# A nanobody against an AsnC family transcriptional regulator

The target was a bacterial AsnC family transcriptional regulator.

Target sequence: MATAMVLVTADPGKDRKVAQELKKIKGIEGVCLVSGLYDVVATVRGGSAEDILGTVYDKIRALPGVRGSHTMFCLEV

Starting nanobody, numbered sequentially along the chain: QVQLQESGGGLVQAGGSLRLSCAVSGSVLLIVRWDWYRQAPGKQRELVASLTYRGRTIYADSVKGRFTITRDNAKNTVYLQMNSLKPEDTAVYYCHADIVASIWDTDADDYWGQGTQVTVSS

A model of the two together, with the target as the first chain:
């Protein structure tokens, strides 16, 4: 079981719609609108790092209004 | 270090077939996209075929129906099956991939092979 924080940039005016659509994707456990360089942060779980990156490239980046993403894998302490 | 190595090029008569292979070695976490490009003498490098992570294929009009891109995920290898070859298909063929190498750098980077010569004689 792996966990990542995925930072998402959205097209102007699309951040709330992107956040709403992100909530529908299997493996996403939390979605926040954020300030700064990114627009949305999602917590993503999967069976492996490859599964999470598959979700990112197959599902998250495929959403209308997503300009880009950056994935940060979490190590639990 | 990530490296791409093409094989399968050579000399073939018009109407013949060749299968190109490209294998990735080194640290690979995910291959986001595979591409085949080609460059004929005096011409610009052109996209021939692309295979995305989702399995979508894209082909140049000049090869559509004759060339097929496939992959073997277990071997980190992409193939280009080239059928009904024509003299205008003569070029150096390059493998390209967009790769995430590790969890410590999750942005995908571009990697290129050295190229393999395909020559189609009439």
């Amino acid at each position: 079981m792996a966990t990542a924080m995925v930072l998402v940039t959205a097209d102007p005016g699309k951040d709330r719609k992107v956040a709403q659509e992100l909530k529908k994707i299997k493996g996403i456990e939390g979605v926040c609108l954020v300030s700064g360089l990114y627009d949305v942060v999602a917590t993503v779980r999967g069976g492996s790092a490859e599964d999470i990156l598959g979700t990112v490239y197959d599902k998250i980046r495929a959403l209308p209004g997503v300009r880009g993403s950056h994935t940060m894998f979490c190590l639990e302490v | 270090q990530v490296q791409l190595q093409e094989s399968g090029g050579g000399l073939v008569q018009a109407g013949g077939s060749l299968r190109l292979s490209c294998a990735v070695s080194g640290s690979v976490l995910l291959i986001v996209r595979w591409d085949w490009y080609r460059q004929a003498p005096g011409k610009q490098r052109e996209l021939v075929a692309s295979l995305t992570y989702r399995g979508r294929t894209i082909y140049a009009d000049s090869v559509k129906g004759r060339f097929t891109i496939t992959r073997d995920n277990a071997k980190n290898t992409v193939y280009l099956q080239m059928n009904s070859l024509k003299p205008e298909d003569t070029a150096v063929y390059y493998c390209h991939a967009d790769i995430v190498a590790s969890i410590w750098d999750t942005d995908a980077d571009d990697y290129w092979g050295q190229g393999t010569q395909v020559t189609v004689s009439s």

All structures and binding outcomes described here were computed, and none was measured.

## Trial 1

Two mutations were made in the binder's CDR1 loop: valine 32 to alanine and arginine 33 to glutamine. Val32 had rested against Tyr57 on a target helix, while Arg33 had no steady partner.

The pair was predicted to strengthen binding and became the incumbent, the best design so far. Ala32 still touched Tyr57, now joined by the binder's Tyr53, and Gln33 made no lasting contact. A smaller side chain or the loss of a charge may have helped the loops settle.

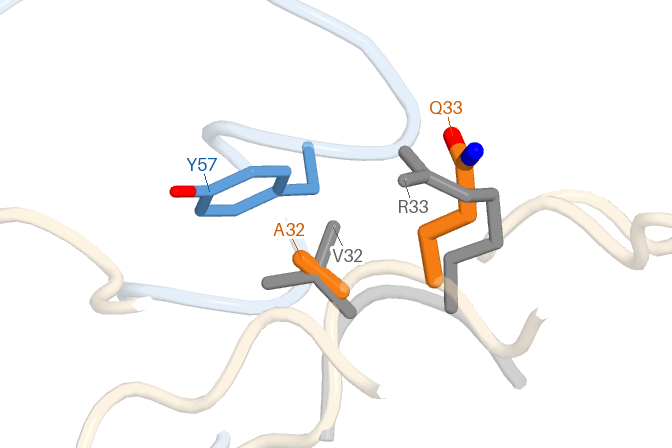
Valine 32 to alanine and arginine 33 to glutamine beside target Tyr57, with old side chains gray, new ones orange and target residues blue. These views use one predicted model apiece and draw its polar contacts as dashes; a bond that most other predictions lack is treated as absent in the text.

## Trial 2

Each binding loop received a mutation: leucine 30 to phenylalanine, threonine 52 to arginine and alanine 108 to tyrosine. Leu30 had packed against the target's Leu53 and Tyr57, Thr52 had no stable contact, and Ala108 only grazed Tyr57.

Predicted binding strengthened, and all three were carried forward. Phe30 covered the target's Glu50, Leu53 and Gly54. Arg52 lay against Tyr57 and formed a salt bridge with Asp58, while Tyr108 hydrogen-bonded to the Leu53 backbone and packed against Val56, Tyr57 and Arg61. Broader coverage of the helix and a matched charge probably helped, though no single mutation could be credited.

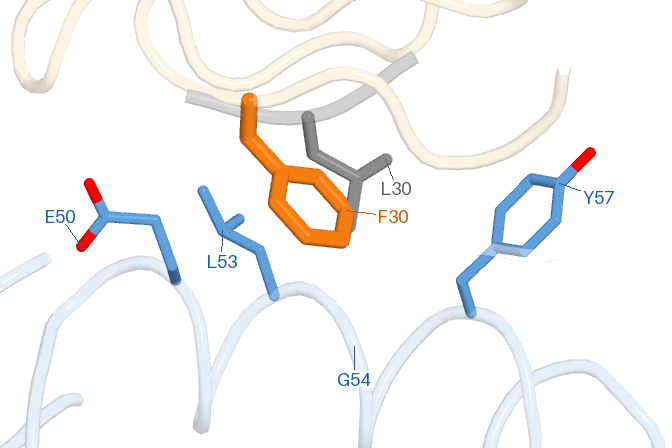
Leucine 30 to phenylalanine, with target Glu50, Leu53, Gly54 and Tyr57.

## Trial 3

The binder's arginine 52 was changed to serine and tyrosine 108 to tryptophan. Arg52 had paired with the target's Asp58, and Tyr108 had combined helix packing with a hydrogen bond to the Leu53 backbone.

These mutations were predicted to weaken binding greatly, so the incumbent stood. Ser52 fell out of contact, and Trp108 kept the packing without the hydrogen bond. Hydrophobic bulk apparently did not make up for the lost polar interactions.

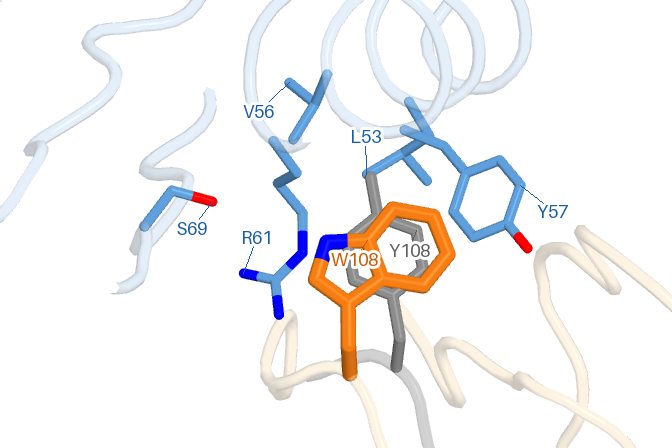
Tyrosine 108 to tryptophan, with target Leu53, Val56, Tyr57 and Arg61.

## Trial 4

This trial combined phenylalanine 30 to arginine with aspartate 98 to glutamate in CDR3. Phe30 had covered the target's Glu50, Leu53 and Gly54, and Asp98 had hydrogen-bonded to its Tyr57.

Binding was predicted to weaken sharply, and the variant was dropped. It had no reliable modelled position on the target. A flexible, charged arginine may have been a poor cover for Leu53, or the longer acid may have crowded Tyr57.

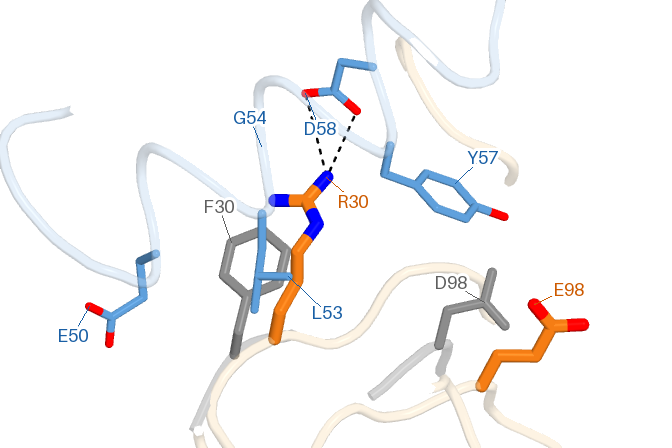
Phenylalanine 30 to arginine and aspartate 98 to glutamate, with target Glu50, Leu53, Gly54 and Tyr57.

## Trial 5

Two conservative mutations followed: leucine 29 to isoleucine and isoleucine 103 to valine. Leu29 had packed against the target's Leu53, while Ile103 in CDR3 had reached Phe73 on a target strand and Leu75 in a loop.

The computed outcome was much weaker binding, and neither was kept. Ile29 only brushed Glu50 and Leu53, and Val103 scarcely reached Phe73. Both remained hydrophobic, which suggested that branching and length mattered too.

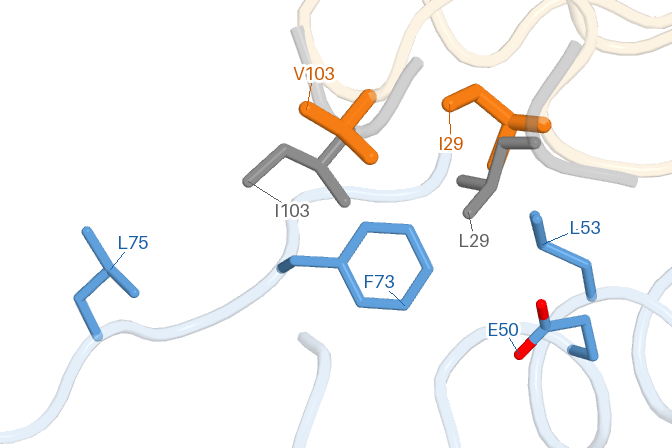
Leucine 29 to isoleucine and isoleucine 103 to valine, with target Glu50, Leu53, Phe73 and Leu75.

## Trial 6

Phenylalanine 30 to tryptophan was paired with aspartate 107 to alanine. The binder's Phe30 had sat over the target's Leu53 and Gly54, whereas Asp107 had only skimmed His70.

A large weakening of binding was predicted, leaving the incumbent in place. No dependable arrangement of the complex emerged. The larger ring may not have fitted against the helix, although Asp107 could also have supported the shape of CDR3.

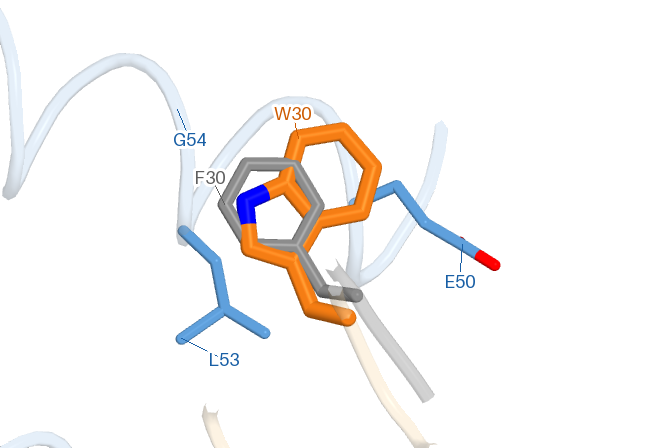
Phenylalanine 30 to tryptophan, with the variant laid onto the earlier design's pose beside target Glu50, Leu53 and Gly54.

## Trial 7

The mutations were arginine 54 to leucine in CDR2 and aspartate 110 to serine in CDR3. Arg54 had hydrogen-bonded to the target's Thr55 and the backbone of Asp51 and Gly54, and formed a salt bridge with Asp58. Asp110 had no regular partner.

The variant was predicted to bind far more weakly and was set aside. Leu54 packed against Gly54, Asp58 and Lys59, and its backbone bonded to Asp58. Its side chain could supply neither charge nor hydrogen bonds, a likely cost on this polar stretch.

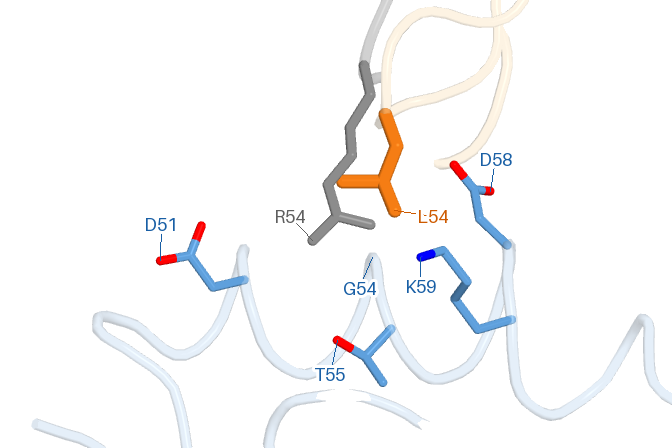
Arginine 54 to leucine, with target Asp51, Gly54, Thr55, Asp58 and Lys59.

## Trial 8

Here the binder took tyrosine 53 to lysine and threonine 106 to tyrosine. Tyr53 had lightly touched the target's Glu50 and Asp51. Thr106 had hydrogen-bonded to the backbone of target Thr71 and packed against Thr71 and Phe73.

Predicted binding weakened greatly, and the pair was discarded. The binder could not be placed with confidence. A bulky ring at 106 may have disrupted the close approach to the strand, though the lysine's part remained unknown.

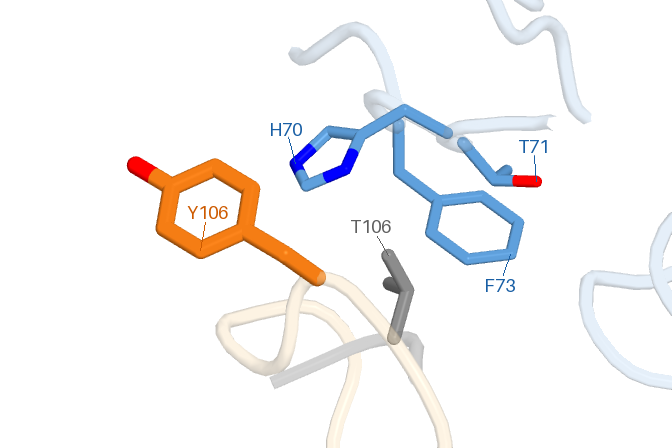
Threonine 106 to tyrosine, with target His70, Thr71 and Phe73.

## Trial 9

Tyrosine 53 to serine came with aspartate 98 to threonine. The binder's Tyr53 had made only glancing contact with the target's Glu50 and Asp51, while Asp98 had packed against Tyr57 and hydrogen-bonded to it.

Together they were predicted to strengthen binding, giving a new incumbent. Ser53 barely met the target, and Thr98 packed against Tyr57 without the hydrogen bond. The binder's Arg54 moved its salt bridge from Asp58 to Asp51, so that it and Arg52 each had their own acid. That rearrangement, or removing a negative charge near an acidic helix, may explain the gain.

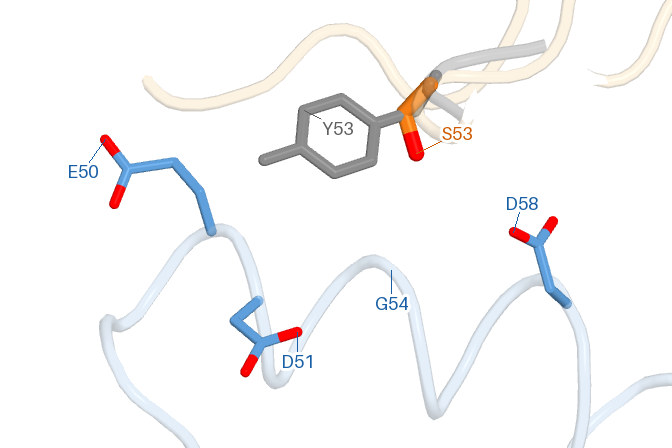
Tyrosine 53 to serine, with target Glu50, Asp51, Gly54 and Asp58.

## Trial 10

The binder's phenylalanine 30 became tyrosine and tyrosine 108 became lysine. Phe30 had contacted the target's Glu50, Leu53 and Gly54, and Tyr108 had bonded to the Leu53 backbone while lying against Val56, Tyr57 and Arg61.

This was predicted to weaken binding, and the incumbent remained. Tyr30 stayed on the helix, trading Glu50 for Tyr57, but Lys108 held no steady contact. The binder's Gln33 and Arg52 also left Tyr57. Losing the ring at 108 was a plausible cause, especially with a positive charge introduced near Arg61.

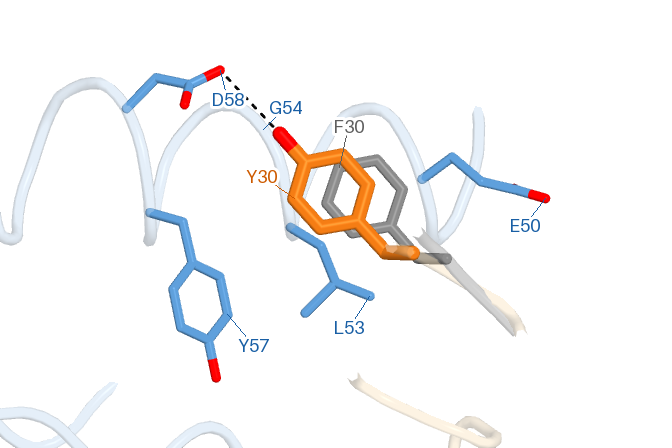
Phenylalanine 30 to tyrosine, with target Glu50, Leu53, Gly54 and Tyr57.

## Trial 11

This trial joined phenylalanine 30 to isoleucine with isoleucine 103 to lysine. Phe30 had rested on the target helix around Leu53, and Ile103 on the target's Phe73 and Leu75.

Much weaker binding was predicted, and neither mutation survived. The position of the binder became uncertain. Removing a flat ring from one hydrophobic patch while bringing a charge to another may have loosened both.

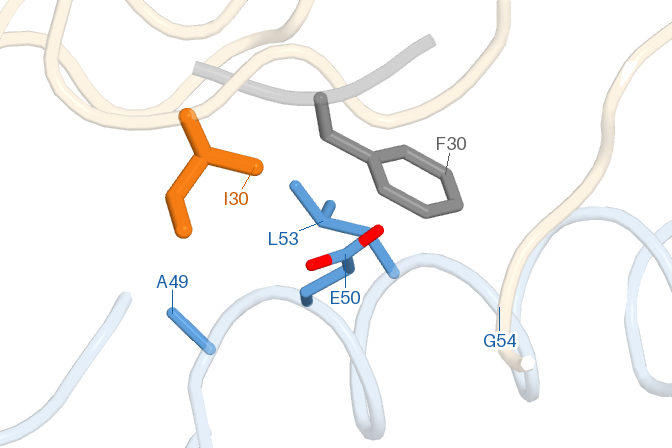
Phenylalanine 30 to isoleucine, with target Ala49, Glu50, Leu53 and Gly54.

## Trial 12

The binder received leucine 29 to glutamate, alanine 32 to glycine and valine 100 to leucine. Leu29 had touched the target's Glu50 and Leu53, Ala32 its Tyr57, and Val100 its Leu53.

The combination was predicted to weaken binding severely and was not retained. No convincing complex was obtained. Glu29 might have repelled Glu50, glycine might have made CDR1 more flexible, or Leu100 might have crowded Leu53.

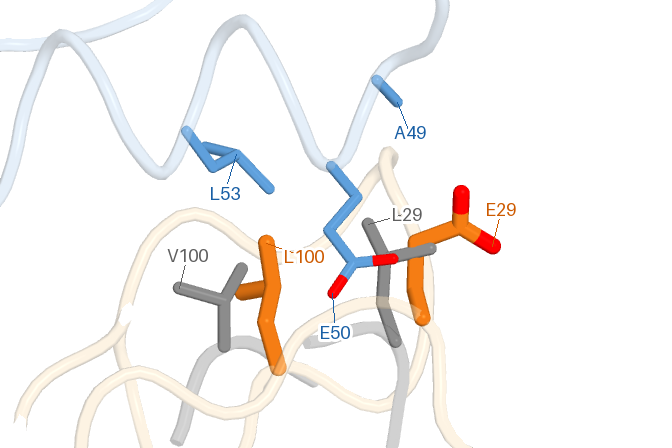
Leucine 29 to glutamate and valine 100 to leucine, with target Ala49, Glu50 and Leu53.

## Trial 13

Phenylalanine 30 to isoleucine was tried again, now with threonine 106 to methionine. Phe30 had packed around the target's Leu53, and Thr106 had touched its Phe73 and bonded to the Thr71 backbone.

The incumbent held, because predicted binding weakened greatly. Again the binder had no well-defined placement. Methionine lacks threonine's hydroxyl and compact shape, but the isoleucine shared with trial 11 could equally have been responsible.

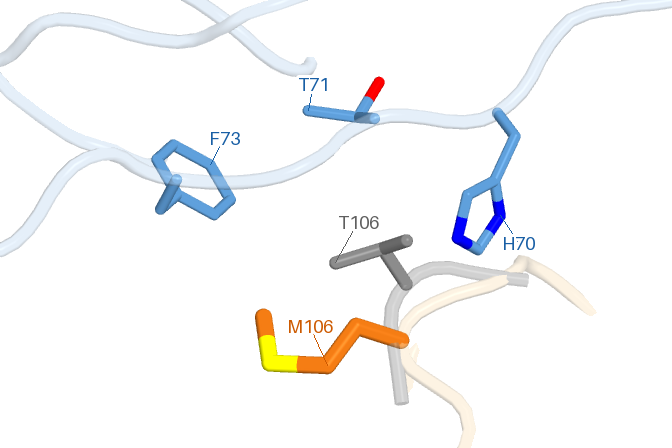
Threonine 106 to methionine, with the variant laid onto the earlier design's pose beside target His70, Thr71 and Phe73.

## Trial 14

A reversion, arginine 52 to threonine, accompanied tryptophan 104 to arginine. Arg52 had engaged the target's Tyr57 and Asp58, and Trp104 had packed against its Leu75.

Binding was predicted to weaken, so both were rejected. Thr52 only grazed Asp58, Arg104 found no stable partner, and the binder's Ile103 lost Leu75. The missing salt bridge and the uncovered leucine probably both contributed.

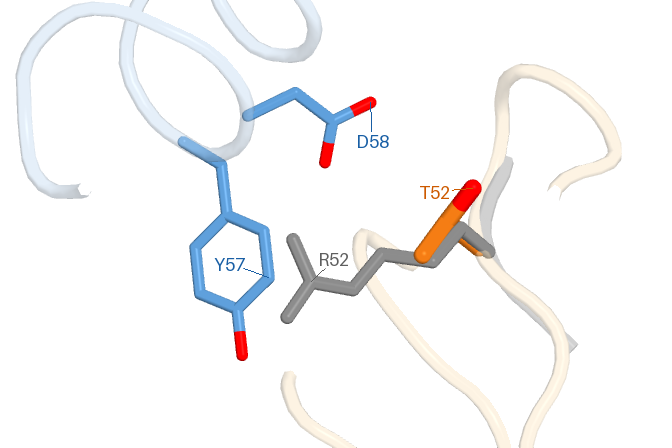
Arginine 52 to threonine, with target Tyr57 and Asp58.

## Trial 15

The binder's arginine 54 was changed to serine and tyrosine 108 to histidine. Arg54 had formed a salt bridge with the target's Asp51 and hydrogen-bonded to Thr55, while Tyr108 had spanned Leu53, Val56, Tyr57 and Arg61.

The prediction was for weaker binding, and the incumbent stayed. Ser54 contacted only Asp58, with a hydrogen bond from its own backbone, and His108 packed and hydrogen-bonded only with Tyr57. The shorter side chains seemed unable to cover as much of the helix.

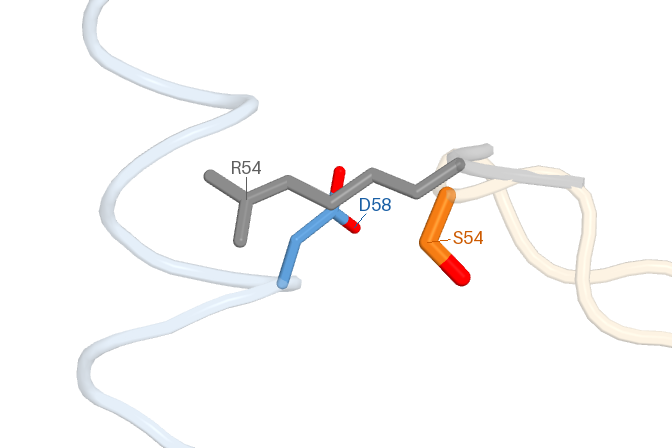
Arginine 54 to serine near target Asp58, with the old binder laid onto the new pose.

## Trial 16

Arginine 52 to isoleucine was combined with threonine 98 to glycine. Both original binder residues had packed against the target's Tyr57, and Arg52 had also paired with Asp58.

These mutations were predicted to weaken binding substantially and were not adopted. Neither new residue kept a steady contact, and the binder's Gln33 lost its hydrogen bond to Tyr57. Dismantling the cluster around that ring, along with the salt bridge, was the likely reason.

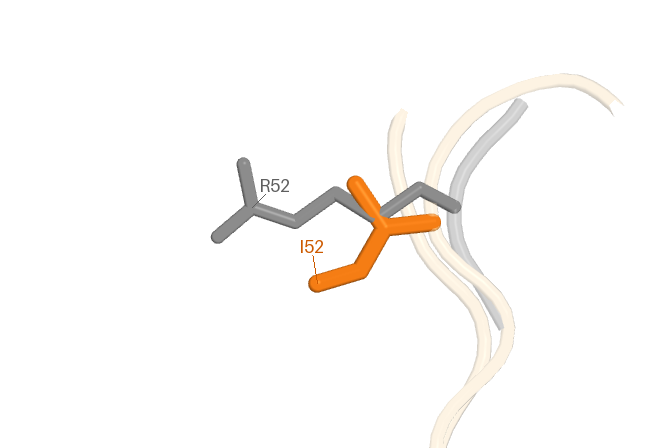
Arginine 52 to isoleucine, with the old binder laid onto the new pose and no target residue close enough to draw.

## Trial 17

The mutations were arginine 54 to asparagine and isoleucine 103 to asparagine. Arg54 had engaged the target's Asp51, Gly54 and Thr55, and Ile103 its Phe73 and Leu75.

Computed binding weakened greatly, and the incumbent was unchanged. Asn54 merely rested against Asp58, Asn103 hardly touched Phe73, and the binder's Trp104 slipped off Leu75. A short, neutral amide appeared to suit neither the acidic site nor the hydrophobic one.

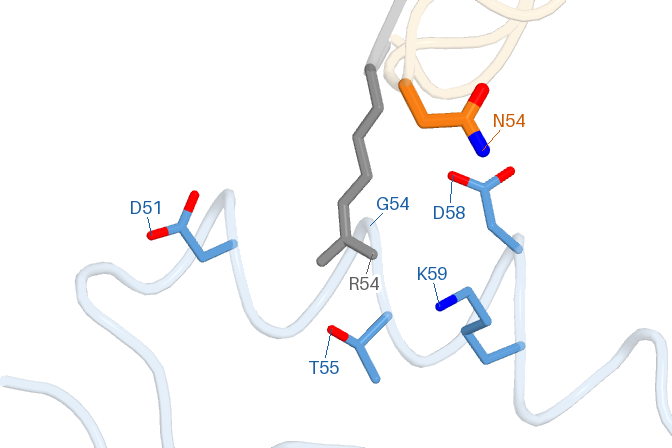
Arginine 54 to asparagine, with target Asp51, Gly54, Thr55, Asp58 and Lys59.

## What the target asks of a binder

The best design came from trial 9 and carried Phe30, Ala32, Gln33, Arg52, Ser53, Thr98 and Tyr108. It was predicted to bind far more strongly than the starting nanobody, with a confidently modelled interface.

Final sequence: QVQLQESGGGLVQAGGSLRLSCAVSGSVLFIAQWDWYRQAPGKQRELVASLRSRGRTIYADSVKGRFTITRDNAKNTVYLQMNSLKPEDTAVYYCHATIVASIWDTDYDDYWGQGTQVTVSS

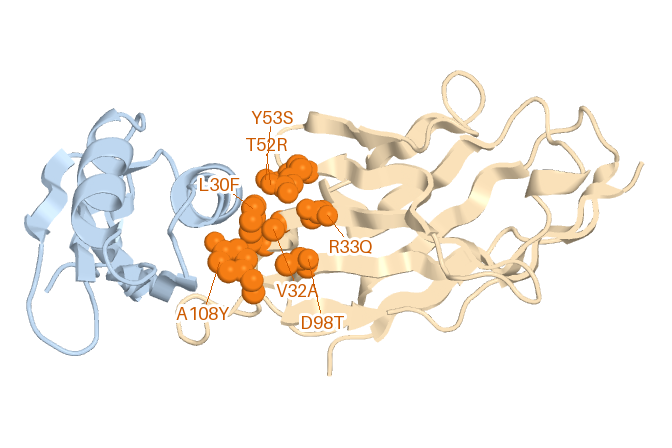
The final complex, with the target pale blue, the binder pale orange and side chains that differ from the start as orange spheres.

Because mutations were always tested together, the preferences at individual positions are inferences. On the target helix, the predictions favored covering Leu53 with the binder's Leu29, Phe30 and Val100, and surrounding Tyr57 with Ala32, Gln33, Arg52, Thr98 and Tyr108. Tyrosine at 108 offered both broad packing and a hydrogen bond to the target backbone. Long, positive side chains at binder positions 52 and 54 suited the target's Asp58 and Asp51, with a small serine between them at 53.

On the target's strand and loop, the predictions favored a compact, hydrogen-bonding Thr106 against Thr71, and hydrophobic Ile103 and Trp104 over Phe73 and Leu75. They argued against removing either arginine, bringing charges onto the hydrophobic patches, enlarging Thr106, shortening Ile103, or replacing the ring at 30 or 108, even with another aromatic.